# Reshaping a nanobody against a YdhG-like protein

The starting design is a 114-residue nanobody modelled against a YdhG-like domain-containing protein from unclassified Candidatus Saccharibacteria. It lies across several target strands and their neighbouring loops, making contact mainly through CDR3, with help from CDR1 and the framework. All structures and all shifts in binding described here are computed, and none has been checked by experiment.

Target sequence: MTYIPKTKKTNQRVDEFLASIGPKRRDEANRLIEMMERVSGELPGMWGPSMIGFGTYHYVSKSKIEADWFKIGFSPRAAKISLYVSCDADEFDEQLQRLGKHTRGKGCVYVNKLEDIDIQLLEEIVRYAYEHTTDFDASK

Starting nanobody: QVQLQESGGGLVQAGGSLRLSCAASGSIFDGMIYGWYRQAPGKQREFVAISRGDDTDYAGSVKGRFTISRDNAKNTVYLQMNSLEPEDTAVYYCNVIQFRTEYWGQGTQVTVSA

Co-folded model of the target and the binder:
Amino acid sequence: MTYIPKTKKTNQRVDEFLASIGPKRRDEANRLIEMMERVSGELPGMWGPSMIGFGTYHYVSKSKIEADWFKIGFSPRAAKISLYVSCDADEFDEQLQRLGKHTRGKGCVYVNKLEDIDIQLLEEIVRYAYEHTTDFDASK
Amino acid sequence: QVQLQESGGGLVQAGGSLRLSCAASGSIFDGMIYGWYRQAPGKQREFVAISRGDDTDYAGSVKGRFTISRDNAKNTVYLQMNSLEPEDTAVYYCNVIQFRTEYWGQGTQVTVSA
Repeated sequence: MTYIPKTKKTNQRVDEFLASIGPKRRDEANRLIEMMERVSGELPGMWGPSMIGFGTYHYVSKSKIEADWFKIGFSPRAAKISLYVSCDADEFDEQLQRLGKHTRGKGCVYVNKLEDIDIQLLEEIVRYAYEHTTDFDASK
Repeated sequence: QVQLQESGGGLVQAGGSLRLSCAASGSIFDGMIYGWYRQAPGKQREFVAISRGDDTDYAGSVKGRFTISRDNAKNTVYLQMNSLEPEDTAVYYCNVIQFRTEYWGQGTQVTVSA
């Protein structure tokens, strides 16, 4: 498989998505959009049904599956907010220990609500992730 | 760590239908690219279907007959296979990519008899 067409955004606009979620989560989403626009200098885009992403890099898997993906982003779900910091979470271990209430996943951090965490520290983590996310090829 | 388990394979007559499931365990499937691949005996693994957000694509040989989908609440990916042909006989593998990490299931056998 030599090339797969890439989609930067879905047909769903960010504004339409935000109108579909509850008001508390919408307010949190708007705060994250403001932060991530400031960090990246990029406009937000929808990546699938609920992921809002900023910036783009190219990824090649071990099996040579190719995709464009966002550098930083989030998903404001009913129970949790997924925070996508596209760097290895081990690089943020000290900062994550000080962040506040969260759980960790592969390349992401889950929080119940923004008031549980240090927003200034989150911005530092997001900025580092944005600045250090570049094209990646796992096949080599 | 994510583990993938396919199910729903089996023996079916030509023209029949099967729905394959790929259940994920471990970390929550968020921000992922997912797909289905298949391998017949003595052949290389071939692409069947992929979803990258809302963008889906299919191998030409299955387009119009197969549909990939996802149930986020159940953390499960599906492949609906209709109008099955003997040439669809293969082991079907689920693939998930989440933040630079690629996961594969162990496969489920689909056998389509004439």

Residues are numbered sequentially along each chain, without an antibody numbering scheme. In CDR1, binder Asp30 forms a salt bridge with target Arg77 and hydrogen bonds with target Ser82 and Tyr84. CDR3 spreads over target Tyr59, Ile65, Lys106 and Phe136, while its Glu102 hydrogen-bonds to target Ser61 and Ser63. Each mutant is made from the working design, the best so far, and is compared with it. All changes are in the binder.

## 1. p.Arg100Gly and p.Tyr103Phe

In CDR3, Arg100 rests against target Tyr59 and Phe136, and its backbone hydrogen-bonds to that tyrosine. Binder Tyr103 only grazes target Lys106.

The mutant is predicted to bind worse and is set aside. It has no reliable pose from which to read contacts. Glycine removes a long side chain and may loosen the loop, although the two changes cannot be separated.

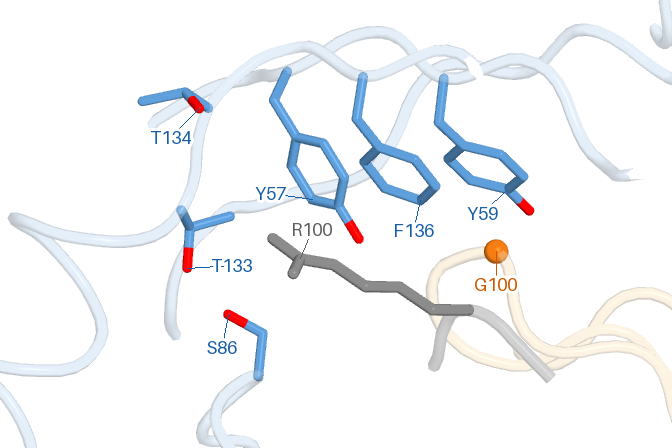
The p.Arg100Gly change near target Tyr59 and Phe136, with the old side chain in gray, the new in orange and target residues in blue. Only one of the repeated predictions is pictured each time, with dashes for its possible hydrogen bonds; the text counts only contacts that most of the models share.

## 2. p.Ile28Val, p.Tyr34Met, p.Gly53Leu and p.Asp54Glu

Ile28 and Tyr34 in CDR1 have no lasting contact with the target. In CDR2, Gly53 and Asp54 brush target Gly48 and Pro49, respectively.

Predicted binding is about the same, so the starting design stays. Binder Leu53 lies against target Trp47, Met51 and Trp69, binder Glu54 forms a salt bridge with target Arg13, and binder Val28 just reaches target Tyr110. Meanwhile, binder Asp30 loses its hydrogen bond to target Ser82. Gains and losses may cancel.

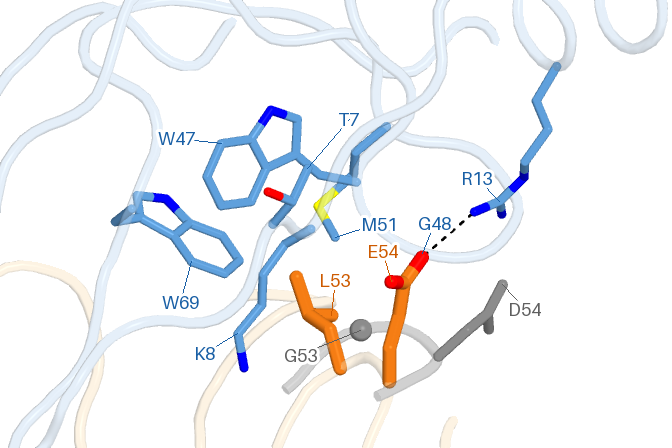
The p.Gly53Leu and p.Asp54Glu changes with target Arg13, Trp47, Met51 and Trp69.

## 3. p.Asp57Val

This change puts a small hydrophobic side chain in place of CDR2 Asp57, which has no consistent target partner.

The mutant scores about level with the working design and is not kept. Binder Val57 meets target Pro5, and the nanobody shifts, gaining CDR1 contacts with target Pro49, Ile65 and Tyr84. The hydrogen bond from binder Asp30 to target Ser82 again disappears, perhaps offsetting the extra packing.

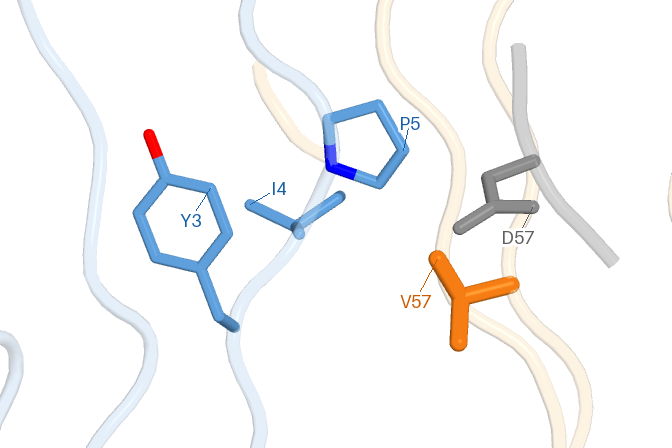
The p.Asp57Val change beside target Tyr3, Ile4 and Pro5.

## 4. p.Phe99Leu and p.Glu102Thr

In CDR3, Phe99 sits against target Cys87 and Gly107. Binder Glu102 hydrogen-bonds to target Ser61 and to both the side chain and backbone of target Ser63.

Predicted binding is far weaker, and both changes are dropped. No dependable pose emerges. Threonine is probably too short to reproduce the glutamate's bonds, and leucine lacks the broad aromatic face. Either loss could be responsible.

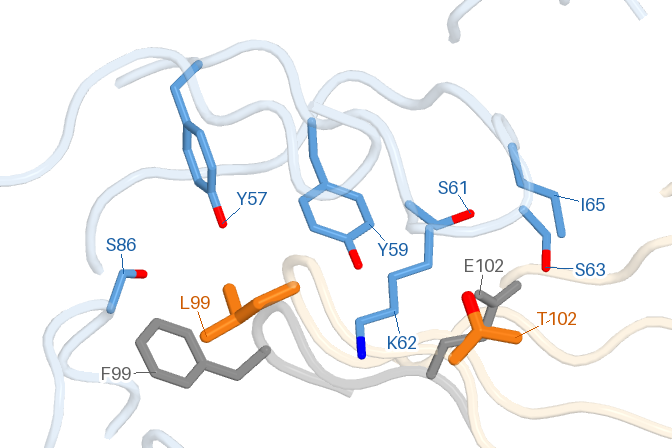
The p.Phe99Leu and p.Glu102Thr changes, overlaid on the earlier design's pose, near target Tyr59, Ser61, Ser63 and Ser86.

## 5. p.Arg52Ile and p.Thr101Ile

Arg52 in CDR2 makes no persistent target contact, while Thr101 in CDR3 leans on target Lys106.

This mutant scores far below the working design and is discarded. Its placement is uncertain, so contacts do not explain the drop. Isoleucine may suit the neighbourhood of a lysine poorly, or the arginine may have a less obvious role.

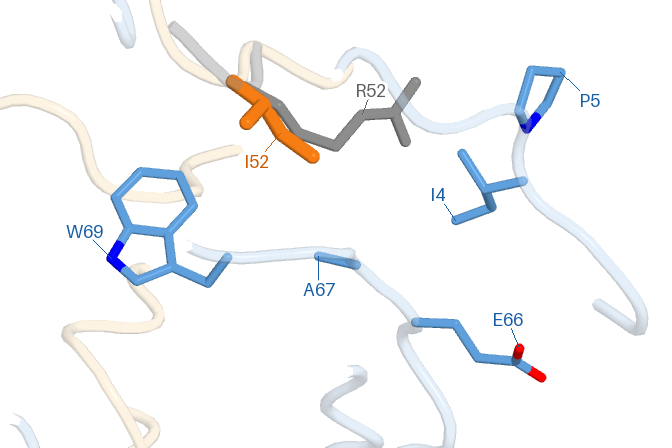
The p.Arg52Ile change, overlaid on the earlier design's pose, near target Ile4, Glu66 and Trp69.

## 6. p.Asp55Gln, p.Ile97Leu, p.Phe99Asn and p.Glu102Ser

CDR2 Asp55 has no stable target partner. In CDR3, Ile97 touches target Tyr59 and Ile65, while binder Phe99 covers target Cys87 and Gly107 and binder Glu102 bonds to target Ser61 and Ser63.

The result is a much poorer predicted binder with no trustworthy pose, and the starting design remains. As in mutant 4, binder positions 99 and 102 change together, suggesting that at least one matters greatly.

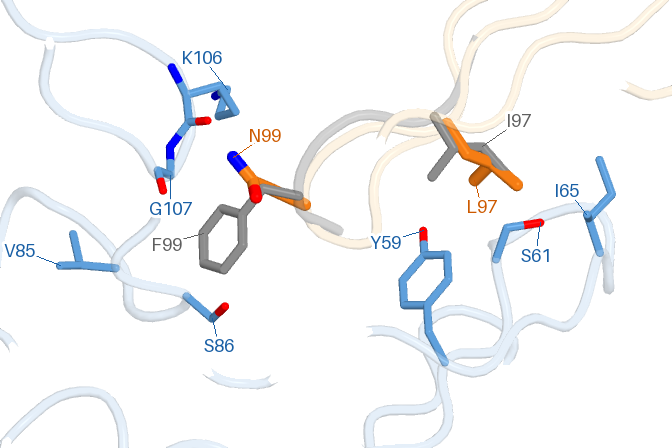
The p.Ile97Leu and p.Phe99Asn changes, overlaid on the earlier design's pose, with target Tyr59, Ile65, Lys106 and Gly107.

## 7. p.Asp54Tyr and p.Thr101Asp

Asp54 in CDR2 makes only glancing contact with target Pro49. Thr101 in CDR3 offers an uncharged side chain to target Lys106.

The mutant is predicted to bind better and becomes the working design. Binder Tyr54 settles against target Lys8, Lys9 and Trp47. Binder Asp101 keeps the contact with target Lys106 and adds a salt bridge. Both the larger aromatic surface and the charge pairing are plausible contributors.

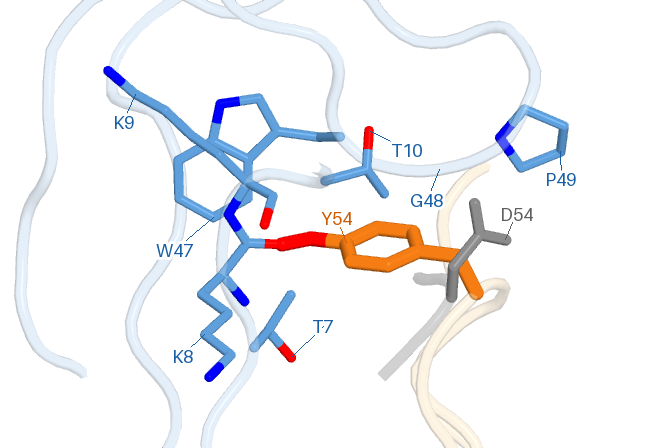
The p.Asp54Tyr change beside target Lys8, Lys9 and Trp47.

## 8. p.Tyr54Glu and p.Asp55Ser

In CDR2, the new Tyr54 contacts target Lys8, Lys9 and Trp47, and binder Asp55 skims target Lys8.

Predicted binding is weaker, so neither change is retained. The pose moves, and neither new side chain holds a target contact. Losing the ring's packing or the negative charge at position 55 could account for this.

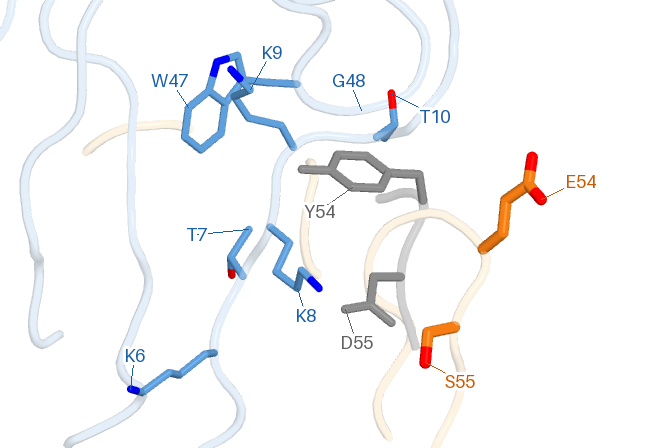
The p.Tyr54Glu and p.Asp55Ser changes near target Lys8, Lys9 and Trp47.

## 9. p.Gly31Ser and p.Glu102Gln

Gly31 in CDR1 lies just within reach of target Met51, Trp69 and Tyr84. Glu102 in CDR3 bonds to target Ser61 and Ser63 and to the backbone of target Lys62 and Ser63.

The mutant is predicted to bind far worse and is rejected. It finds no convincing pose. Glutamine keeps glutamate's length but loses its charge and an acceptor oxygen, which may weaken those bonds. Serine could also crowd the space around binder position 31.

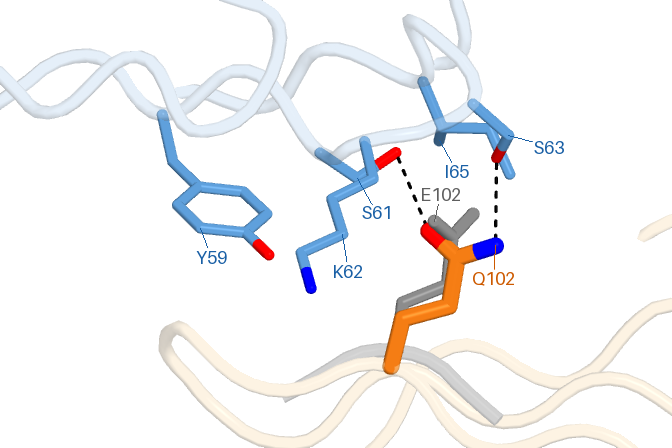
The p.Glu102Gln change beside target Ser61, Lys62 and Ser63.

## 10. p.Ile28Phe

An aromatic ring replaces CDR1 Ile28, which does not consistently reach the target.

The mutant scores above the working design and takes its place. Binder Phe28 now rests on target Tyr110. This lone change earns the credit, probably because the ring reaches a surface that isoleucine misses and that valine only grazes in mutant 2.

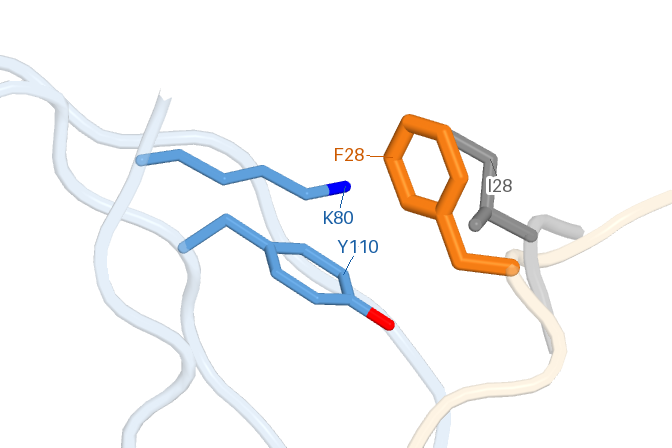
The p.Ile28Phe change with target Lys80 and Tyr110.

## 11. p.Gly53Leu and p.Asp55Ser

In CDR2, Gly53 lightly touches target Trp47, Gly48 and Pro49, while binder Asp55 has no regular partner.

This is a poorer predicted binder and is not carried forward. Binder Leu53 contacts target Thr7, Trp47, Gly48 and Met51. The pose shifts, bringing binder Phe29 onto target Met51 and Trp69. However, binder Asp30 loses its bond to target Ser82 and its packing with target Tyr84, and binder Phe99 leaves target Ser86. The rearrangement may cost more than it gains, or removing the aspartate may hurt.

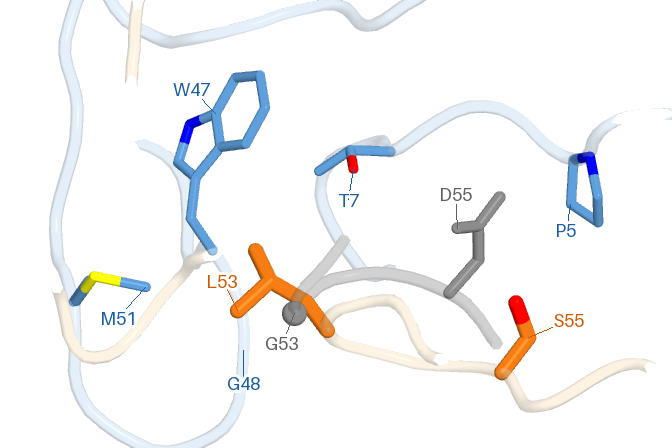
The p.Gly53Leu and p.Asp55Ser changes near target Pro5, Thr7, Trp47 and Met51.

## 12. p.Tyr34Met, p.Gly53Leu, p.Tyr54Glu and p.Asp57Val

CDR1 Tyr34 and CDR2 Asp57 lack lasting contacts, and binder Gly53 skims target Trp47, Gly48 and Pro49. Binder Tyr54 now lies against target Trp47, Asp68 and Trp69, hydrogen-bonding to that aspartate's backbone.

Predicted binding is stronger, and all four changes enter the working design. In a shifted pose, binder Leu53 meets target Met51 and Trp69, binder Glu54 meets target Pro49, and binder Val57 meets target Ile4 and Pro5. Binder Met34 has no steady partner. Binder Phe29 gains target Trp69 and Lys106, while some older contacts go, including the bond to target Ser82.

Each new residue has already appeared in a mutant that brings no improvement. Their value therefore seems to depend on context, perhaps because this pose accommodates both leucine and valine on nonpolar surfaces.

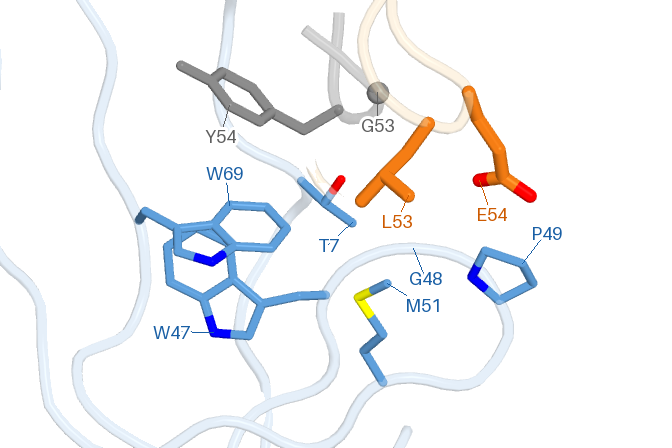
The p.Tyr54Glu and p.Gly53Leu changes, with the old binder overlaid on the new pose, near target Pro49, Met51 and Trp69.

## 13. p.Glu102His

CDR3 Glu102 nestles against target Lys62 and Ser63, hydrogen-bonding to both backbones and to the serine side chain.

The mutant scores far below the working design, so glutamate stays. No reliable pose is found. This time position 102 is tested alone, and the result suggests that the target loop favors a carboxylate on a long, flexible arm. That also fits the mutants carrying threonine, serine and glutamine there.

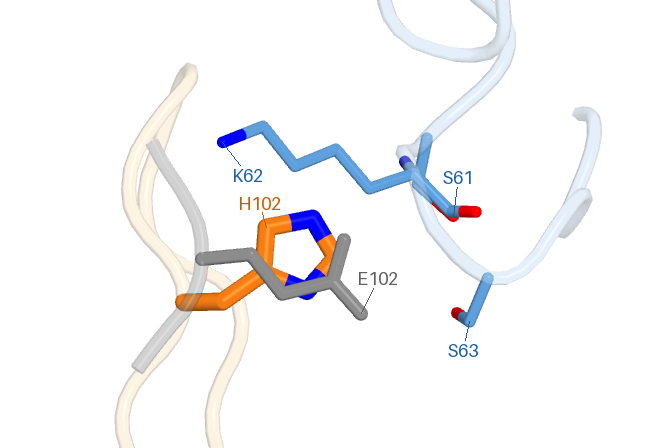
The p.Glu102His change beside target Ser61, Lys62 and Ser63.

## 14. p.Ile33Met and p.Leu53His

CDR1 Ile33 now touches target Ile4, and CDR2 Leu53 covers target Met51 and Trp69.

Predicted binding is much weaker, and the working design stands. Binder Met33 reaches target Ile4, Tyr59, Ile65 and Ala67, but binder His53 packs only against target Gly48. Binder Phe29 loses target Lys106, and binder Asp30 loses its packing with target Tyr84. Polar histidine may be a poor match for the hydrophobic patch, though methionine could also disturb CDR1 despite its added contacts.

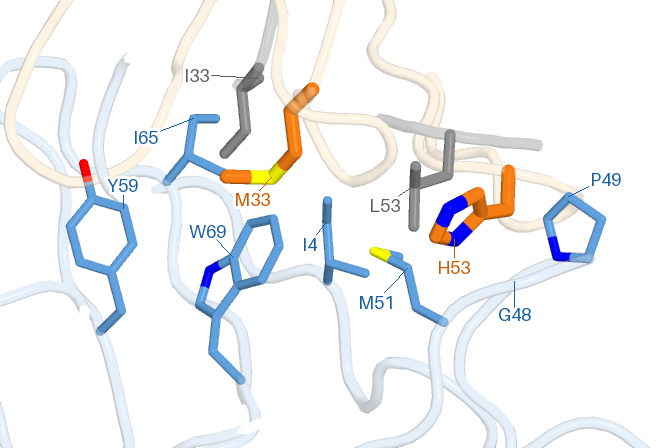
The p.Ile33Met and p.Leu53His changes with target Ile4, Gly48, Met51, Ile65 and Trp69.

## 15. p.Phe28Leu

In the current pose, CDR1 Phe28 no longer rests on target Tyr110 and only brushes target Lys106.

The mutant is a better predicted binder and is kept. Binder Leu28 makes the same faint contact, so local contacts do not explain the gain. Elsewhere, binder Leu53 picks up target Trp47, hinting at an indirect effect. The ring that helps in mutant 10 may have lost its use once the nanobody moved.

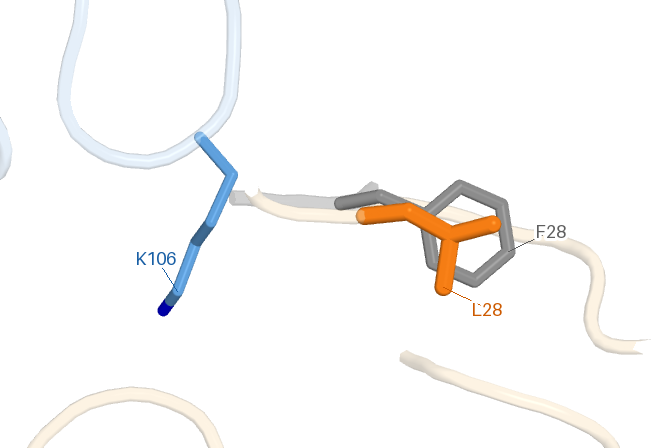
The p.Phe28Leu change beside target Lys106.

## The final design

Mutant 15 is the best overall and is predicted to bind far better than the start. Relative to the starting nanobody, it carries p.Ile28Leu, p.Tyr34Met, p.Gly53Leu, p.Asp54Glu, p.Asp57Val and p.Thr101Asp, and its interface is modelled with confidence.

Final sequence: QVQLQESGGGLVQAGGSLRLSCAASGSLFDGMIMGWYRQAPGKQREFVAISRLEDTVYAGSVKGRFTISRDNAKNTVYLQMNSLEPEDTAVYYCNVIQFRDEYWGQGTQVTVSA

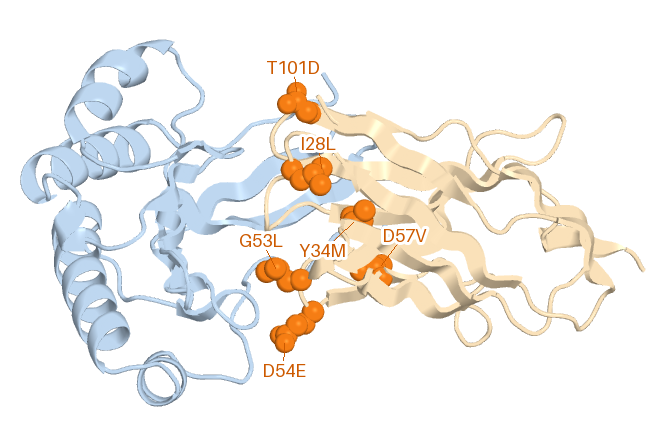
The whole final complex, with the target in pale blue, the binder in pale orange and side chains that differ from the start as orange spheres.

## What this target wants from a binder

The predictions favor acidic anchors combined with hydrophobic packing. The clearest requirement is glutamate at binder position 102, facing the target loop at Lys62 and Ser63. Binder Asp101 pairs with target Lys106, binder Asp55 with target Lys8, and binder Asp30 with target Arg77, although none of these aspartates is tested alone.

For packing, the predictions favor binder Leu53 on target Trp47, Met51 and Trp69, provided its accompanying changes are present. Binder Phe29 and Phe99 supply aromatic surfaces near target Lys106, binder Ile97 meets target Ile65, and binder Arg100 lies on target Phe136. Binder Arg52, initially without a partner, ends up hydrogen-bonded to target Tyr59 and the backbone of target Asp68. At binder position 28, leucine is preferred to phenylalanine in the final pose.

Above all, the predictions argue against replacing binder Glu102. With less certainty, because the changes come in groups, they disfavor histidine at binder position 53, smaller side chains at 99 and 100, and loss of the charges at 52 and 55.